The binder covers a surface formed by two helical stretches of its target, a putative membrane protein from Bacteroidota. The patch mixes small and hydrophobic residues with polar and charged ones.

The target sequence, which may be one domain of the protein, is: MKKNILITLMIAGSLSIFACNNAAKTETDSVEAAEDSNENVNNDVKEDDSDFMIAAANGGMMEVEAGKIAQSNAAASNVKTFGSQMIADHNKAGEELKALAASKNVVLPETPGEDVQGHLNEMKGLKGIEFDKHYVDMMVSDHDKTVSMFEEAAKDAKDADVRTWAAKTLPTLKGHQAAAKAMKERM

The starting design, a 66-residue minibinder, is: DDDDDDEAELEEKLQAVYYVFRFEVQDVLNDDELDPLEKILKIAEAVVEAIAKVIEALEEYYERRQ

Computed backbone of the complex, before any changes:
């Protein structure tokens, strides 16, 4: 029937354009895809709050995966111990964040963004004392940024549950920051 | 209010001191190159360092309240 043919062609054409564009964005950066999804859905939070949650998810996945790499690639006992604690603490925070995001209809990235994947690939190529130096430097820099981001969210997030979660999580992140700096000083 | 912020900052600093202490103790316990006496001595050092950091945090807190 002619009507069905016209509808099929329009749908196929639209799907090809969307599939190509969406595939390129999804293949390129999971963080950008999540941000785009939240702009186009009716969720229960403001864009700044969902951007914070996406950044927290992306950073938490980096800390977990980097901590796993440290188990095999680190030389120093304290670097392996720190990495193990990053896995435990950021997995717990990640599960809490997933639950919070679900309750607010916020889409989170399920895989690390390209920038984080680049850092992880670099770490996979390092071993021994060279891994230790790079990892500890990154942990200091990353936690400085993350503490600042969570301090801002704890104070200024529009959603009360997001503010509360940021405030609850902040002491753990400050502990990580302090431990990373202590490791760096011992090196 | 500034007083509430100072108390929250102190509490966060003390929690961070506790985290670093726990991390250092766990690292000592995980270190299979240390014998039991070496572990005891290093844990004692971690305790002293934690106490010093607590004192430092308290001194900073009371200075701001003057």
């Amino acid at each position: 029937m002619k009507k069905n043919i016209l509808i099929t062609l329009m749908i196929a054409g639209s799907l090809s354009i969307f599939a190509c564009n969406n595939a390129a964005k999804t293949e390129t950066d999971s963080v950008e895809a999540a941000e785009d999804s939240n702009e186009n859905v009716n969720n229960d939070v403001k864009e700044d709050d969902s951007d914070f949650m996406i950044a927290a998810a992306n950073g938490g996945m980096m800390e977990v995966e980097a901590g796993k790499i440290a188990q095999s690639n680190a030389a120093a006992s304290n670097v392996k111990t720190f990495g193990s604690q990053m896995i435990a603490d950021h997995n717990k925070a990640g599960e809490e964040l997933k639950a919070l995001a679900a309750s607010k209809n916020v889409v989170l990235p399920e895989t690390p963004g390209e920038d984080v994947q680049g850092h992880l690939n670099e770490m996979k190529g390092l071993k021994g004392i060279e891994f230790d130096k790079h990892y500890v430097d990154m942990m200091v820099s990353d936690h400085d940024k993350t503490v600042s981001m969570f301090e801002e969210a704890a104070k200024d997030a529009k959603d009360a549950d997001v503010r509360t979660w940021a405030a609850k999580t902040l002491p753990t992140l400050k502990g990580h920051q302090a431990a990373a700096k202590a490791m760096k000083e011992r090196m | 209010d500034d007083d509430d912020d100072d108390e929250a900052e102190l509490e966060e600093k003390l929690q961070a001191v506790y985290y670093v202490f726990r991390f250092e103790v766990q690292d000592v316990l995980n270190d299979d190159e240390l014998d039991p006496l070496e572990k005891i001595l290093k844990i004692a050092e971690a305790v002293v360092e934690a106490i010093a950091k607590v004192i430092e945090a308290l001194e900073e807190y009371y200075e701001r309240r003057q």

All structures and effects on binding described here are computed predictions, not laboratory measurements.

The binder lays its first helix across this patch. In the middle, its Tyr19 and Phe23 reach both target stretches. At one end, binder Glu12 and Gln15 meet target Lys174 and Pro171, and at the other, binder Gln26, Asp27 and Asn30 gather around target Thr81. Each variant is made from, and compared with, the current lead, initially this starting design.

The first variant combines Phe23→His and Asp31→Ser. Phe23 rests against target Asn78, Thr81, Phe82, Gln85, Ala179 and Met183, while loop residue Asp31 only grazes target Ser77. The pair is predicted to be deleterious, and the binder cannot be placed reliably. Histidine is probably too polar for this largely hydrophobic site, though neither mutation is tested alone.

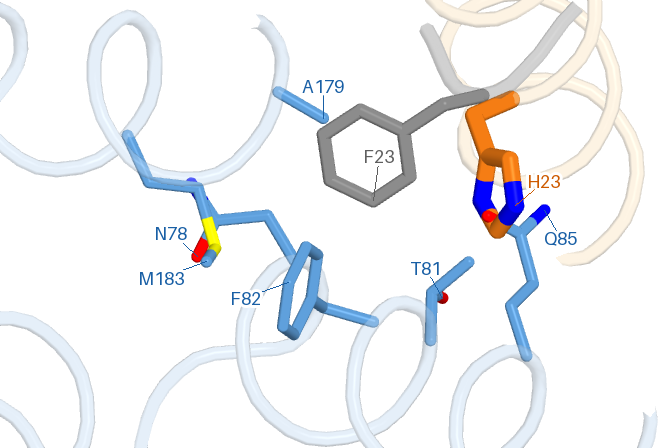
Phe23→His is overlaid on the lead's pose, with the old side chain gray, the new one orange, and target residues including Phe82 and Met183 blue. Throughout, dashed lines are the polar contacts of just the one model drawn; the text goes by what most predictions agree on, which may be fewer bonds.

Leu37→Glu alters a position in the binder's second helix that has no consistent contact with the target. It is predicted to be neutral and is not kept. The glutamate finds no partner either, as expected away from the interface.

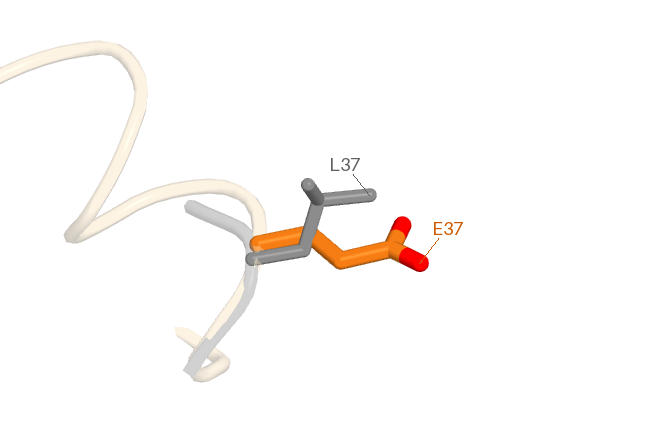
Leu37→Glu is shown with no target residue near enough to draw.

Next come Ala16→Gln and Asp27→Leu. Ala16 just brushes target Gly175. Asp27 hydrogen-bonds to target Ser77 and the Asn78 backbone, and lies against Asn78 and Thr81. The result is a predicted loss, with no dependable binding geometry. Leucine's side chain cannot hydrogen-bond, and glutamine may crowd the target helix, so either could be responsible.

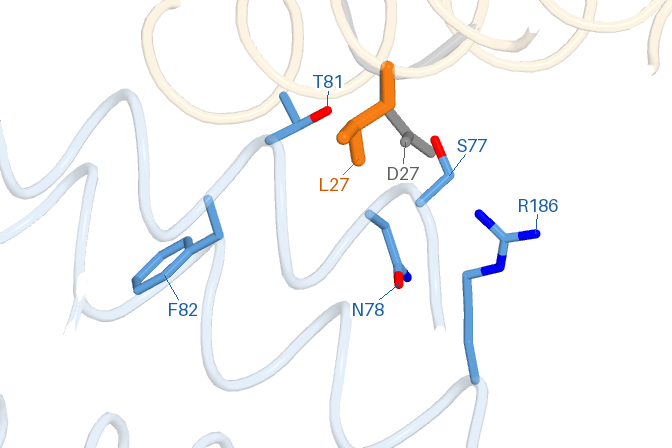
Asp27→Leu is overlaid on the lead's pose near target Ser77, Asn78 and Thr81.

Glu12→Gln changes the residue that forms a salt bridge with target Lys174, and comes with Phe23→His at the site around target Phe82. This variant is predicted to be deleterious, and its placement is uncertain. Histidine has now accompanied two losses, which casts suspicion on it without clearing Gln12.

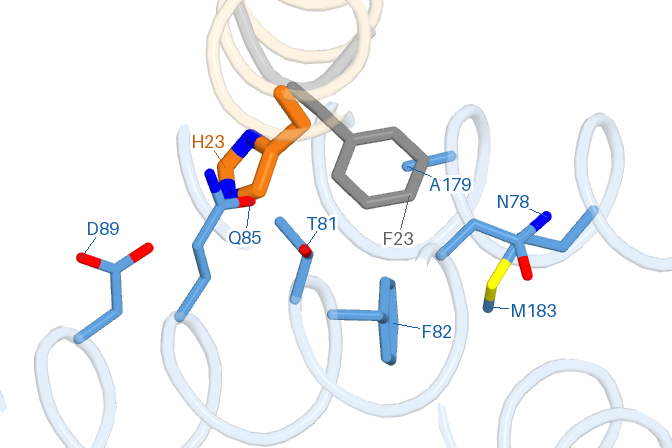
Phe23→His is superimposed on the lead's pose among target Phe82, Gln85, Ala179 and Met183.

Asp1→Ser changes the binder's N-terminus, which has no stable target contact, while Asp27→Ser changes the residue hydrogen-bonded to target Ser77 and Asn78. Together they bring a large predicted gain, and the variant becomes the current lead. Ser27 makes a backbone hydrogen bond with Ser77 and sits against Asn78, and binder Asp31 now settles onto Ser77. A small, uncharged side chain may let this end of the helix seat more closely. Its location makes position 27 the likelier cause, but no variant isolates it.

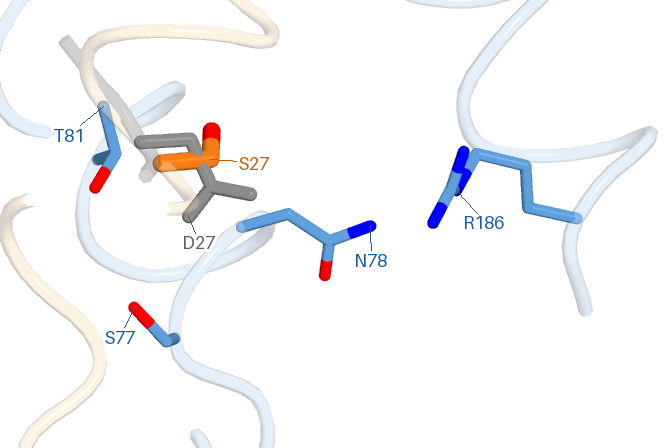
Asp27→Ser appears beside target Ser77, Asn78, Thr81 and Arg186.

Tyr19→Gln and Phe23→Tyr alter both central rings. Tyr19 hydrogen-bonds to target Gln85, Asp89 and His176 and covers Gly175, His176 and Ala179, while Phe23 nestles by target Phe82 and Met183. A large predicted loss follows, leaving no trustworthy pose. Glutamine gives up a flat packing surface, and tyrosine may push a hydroxyl into nonpolar surroundings.

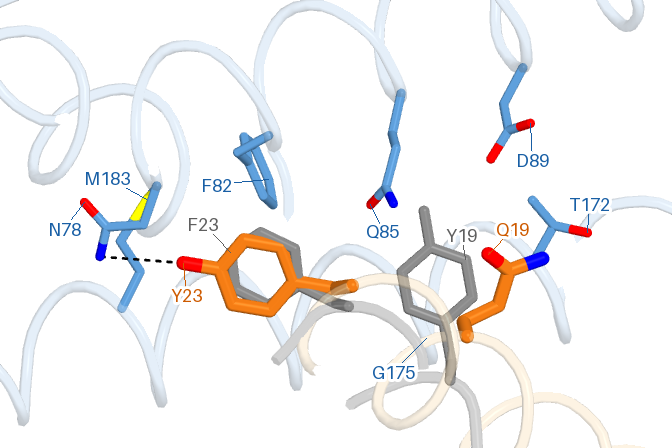
Tyr19→Gln and Phe23→Tyr are shown with target Phe82, Gln85, Asp89, Gly175 and Met183.

Another variant pairs Tyr19→Thr, at the ring over target Gly175, with Asp31→Glu, at the residue touching target Ser77 through packing and a backbone hydrogen bond. It is predicted to be strongly deleterious, and no clear binding arrangement emerges. Threonine is probably too short to span the two target helices, although the longer glutamate could also disturb the loop.

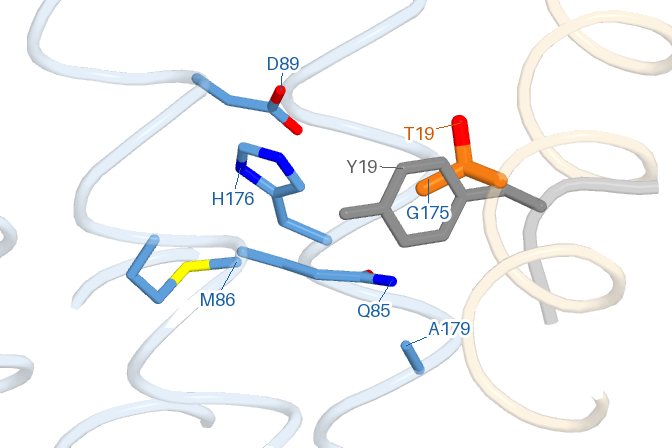
Tyr19→Thr is shown near target Gln85, Asp89, Gly175 and His176.

Tyr19→Asn with Phe23→Tyr again changes the rings lying against target His176 and Phe82, respectively. The predicted loss is large, and the pose is unresolved. Short polar side chains seem poor substitutes for a ring at position 19, but Tyr23 may share the blame.

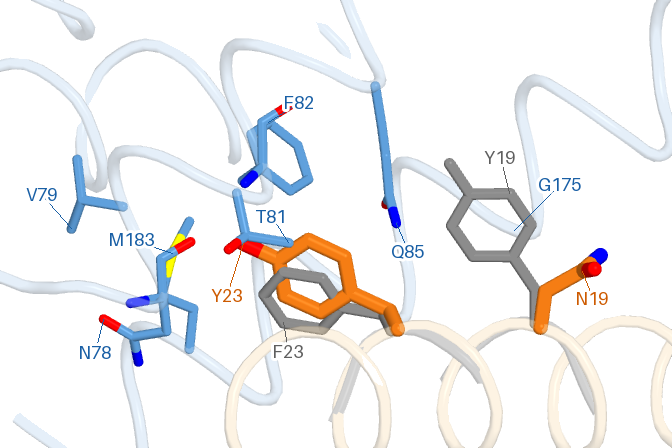
Tyr19→Asn and Phe23→Tyr are overlaid on the lead's pose near target Phe82, Gln85, Gly175 and Met183.

Ala16→Gly and Asp31→Gln replace a residue that skims target Lys174, Gly175 and Ala178 and one that holds target Ser77. The combination is predicted to be strongly deleterious. Gly16 only grazes Ala178, Gln31 touches Ser77 without the hydrogen bond, and binder Glu12 ends up near the like-charged target Glu151. Glycine's tendency to destabilize helices, the missing bond and charge repulsion could all contribute.

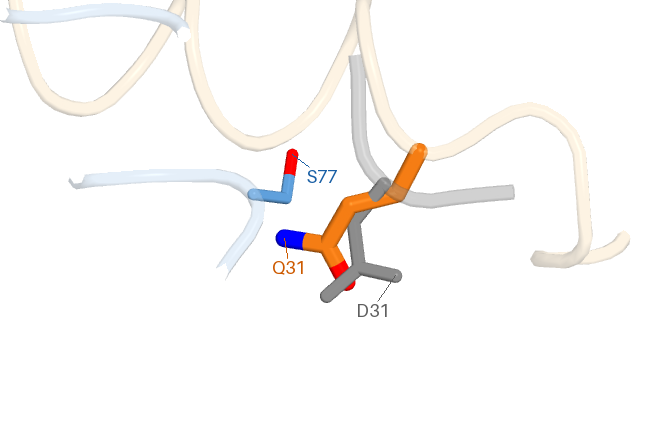
Asp31→Gln is drawn beside target Ser77.

Ala16→Val, on its own, enlarges that same side chain, so far in only light contact with target Lys174, Gly175 and Ala178. The mutation is predicted to be beneficial and joins the current lead. Valine packs against Lys174 and Gly175, and binder Gln15 regains contact with target Pro171. Because Gly175 has no side chain, it likely leaves a hollow that a compact hydrophobic group fills better than a methyl.

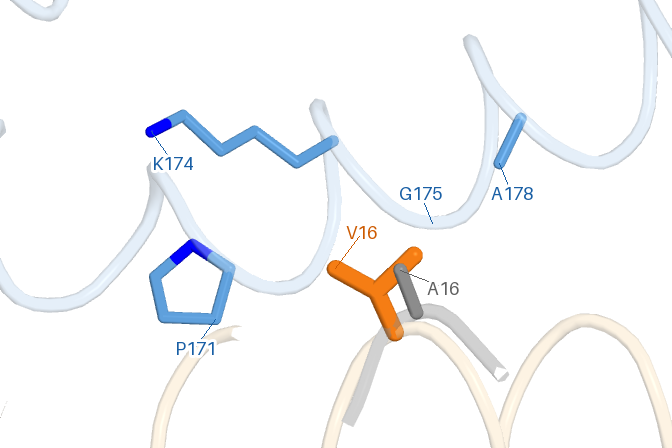
Ala16→Val faces target Pro171, Lys174, Gly175 and Ala178.

Tyr19→Trp changes the ring bonded to target Gln85, Asp89 and His176, and Gln26→Leu changes a residue resting on target Thr81. The pair yields a predicted gain, and both are carried forward. Trp19 hydrogen-bonds to Asp89 and spreads over target Phe82, Gln85, Met86, Gly175, His176 and Ala179, whereas Leu26 scarcely reaches Thr81 and Gln85. Binder Val16 adds contact with target Pro171, and binder Arg22 hydrogen-bonds to Gln85, while binder Val20 and Asp31 let go of target Ala178 and Ser77. The larger indole plausibly helps by burying more surface while still donating a hydrogen bond, though this variant alone cannot show that.

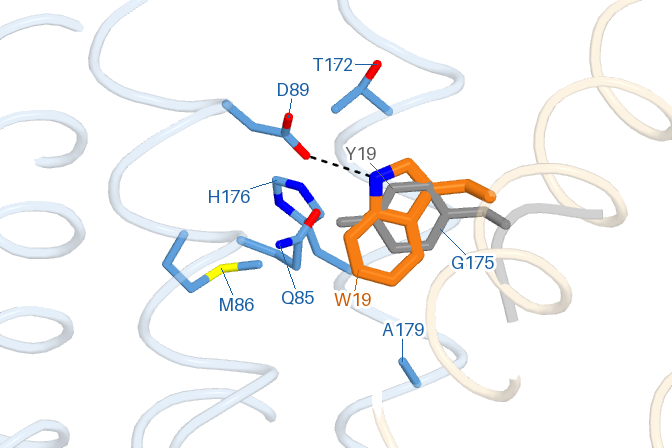
Tyr19→Trp is shown among target Gln85, Met86, Asp89 and His176.

Trp19→Tyr reverses one of those mutations, exchanging the broadly packed indole while leaving Leu26 in place. The reversal is predicted to be deleterious, so tryptophan stays. Tyrosine hydrogen-bonds to target Asp89 and His176 but packs only against Gly175 and His176. Binder Val20 and Asp31 recover contacts, and binder Glu49 forms a salt bridge with target Arg186, yet these do not compensate. This comparison isolates tryptophan's advantage, which probably lies in its wider packing.

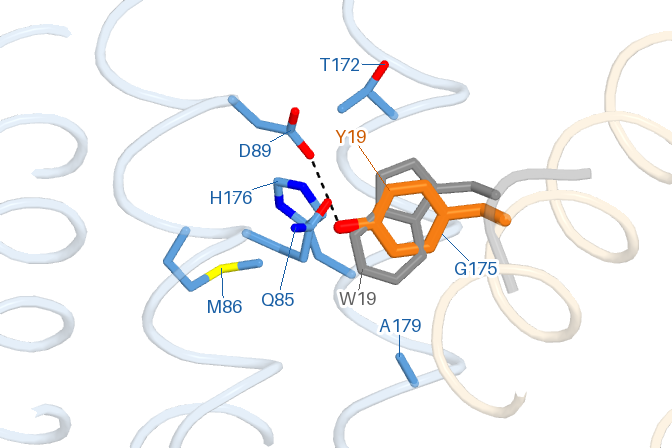
Trp19→Tyr is shown with target Met86, Asp89, Gly175 and His176.

Phe23→Val and Glu24→Asp shorten neighboring side chains. In the current lead, Phe23 contacts target Thr81, Phe82, Ala179 and Met183, and Glu24 forms a salt bridge with target Arg186. The outcome is a large predicted loss, without a credible pose. Valine may leave the hydrophobic site underfilled, and aspartate may fall short of the arginine.

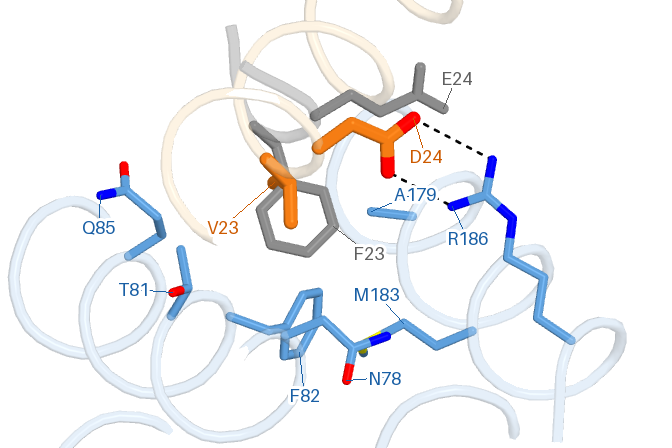
Phe23→Val and Glu24→Asp appear with target Phe82, Ala179, Met183 and Arg186.

Phe23→Leu puts an aliphatic group in the same site, alongside Asn30→Gln at a residue hydrogen-bonded to target Thr81. This variant is predicted to be strongly deleterious and cannot be positioned with confidence. Hydrophobicity alone may not replace the ring's size and flatness, although Gln30 could also be costly.

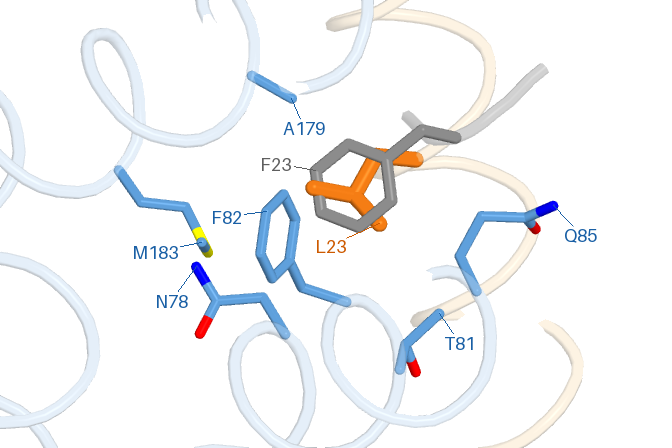
Phe23→Leu is shown among target Thr81, Phe82, Ala179 and Met183.

Glu12→Leu removes the charge from a residue that lies against target Pro171 and Lys174 and forms a salt bridge with the latter. The prediction is neutral, and Glu12 is retained. Leucine preserves the packing, which suggests that this peripheral salt bridge adds little or that nonpolar contact makes up for it.

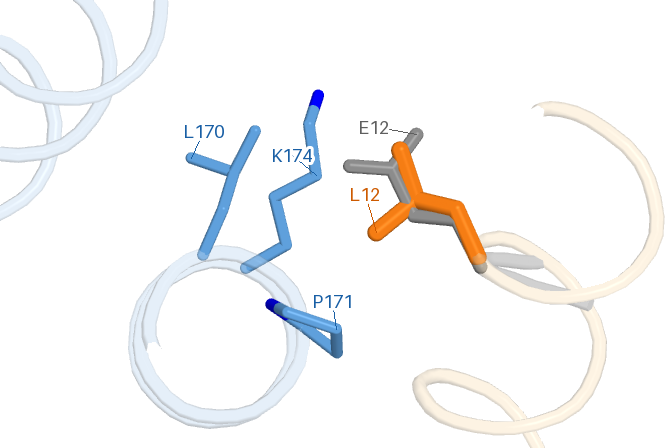
Glu12→Leu is drawn beside target Leu170, Pro171 and Lys174.

Glu24→Asp, now alone, shortens the binder's salt-bridge partner for target Arg186. It is predicted to be neutral and is not adopted. Asp24 makes no lasting target contact, so this bridge appears dispensable. That points to Phe23→Val as the main cause of the large loss when the two were combined.

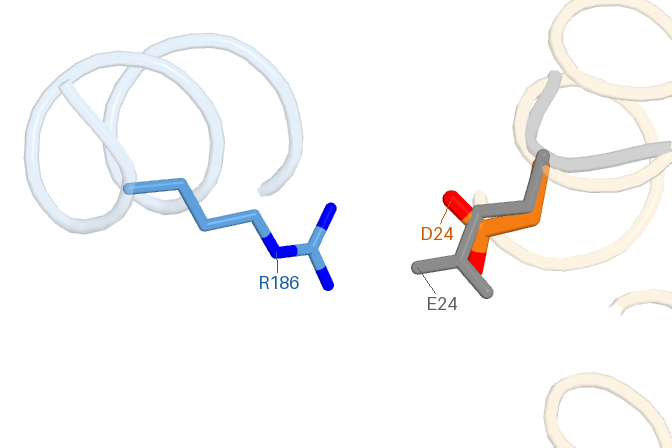
Glu24→Asp is shown with target Arg186.

The best design overall carries Asp1→Ser, Ala16→Val, Tyr19→Trp, Gln26→Leu and Asp27→Ser. It represents a large predicted gain over the start, and its interface is modelled with confidence.

Its sequence is: SDDDDDEAELEEKLQVVYWVFRFEVLSVLNDDELDPLEKILKIAEAVVEAIAKVIEALEEYYERRQ

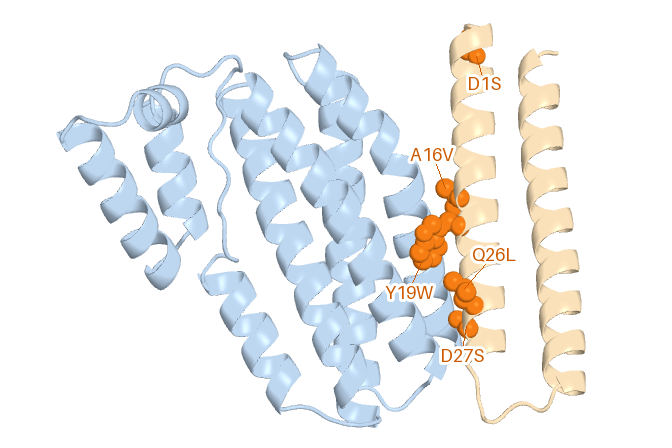
The final complex shows the target in pale blue, the binder in pale orange, and side chains that differ from the start as orange spheres.

Against this target, the predictions favor a helix with two aromatic anchors. Binder position 19 does best with tryptophan, which spans both target helices and hydrogen-bonds to target Asp89. Position 23 does best with phenylalanine, set against target Phe82, Ala179 and Met183. Flanking them, the predictions favor a compact hydrophobic residue such as valine at 16, near target Pro171 and Lys174, and probably a small, uncharged polar one such as serine at 27, by target Asn78. Binder Gln15, Arg22 and Asn30 add contacts whose individual worth is untested, while the salt bridge from either position 12 or 24 can go at little predicted cost.

The changes to avoid, judged mostly from paired mutations, are short polar residues at 19, smaller or more polar replacements at 23, glycine or glutamine at 16, and leucine at 27.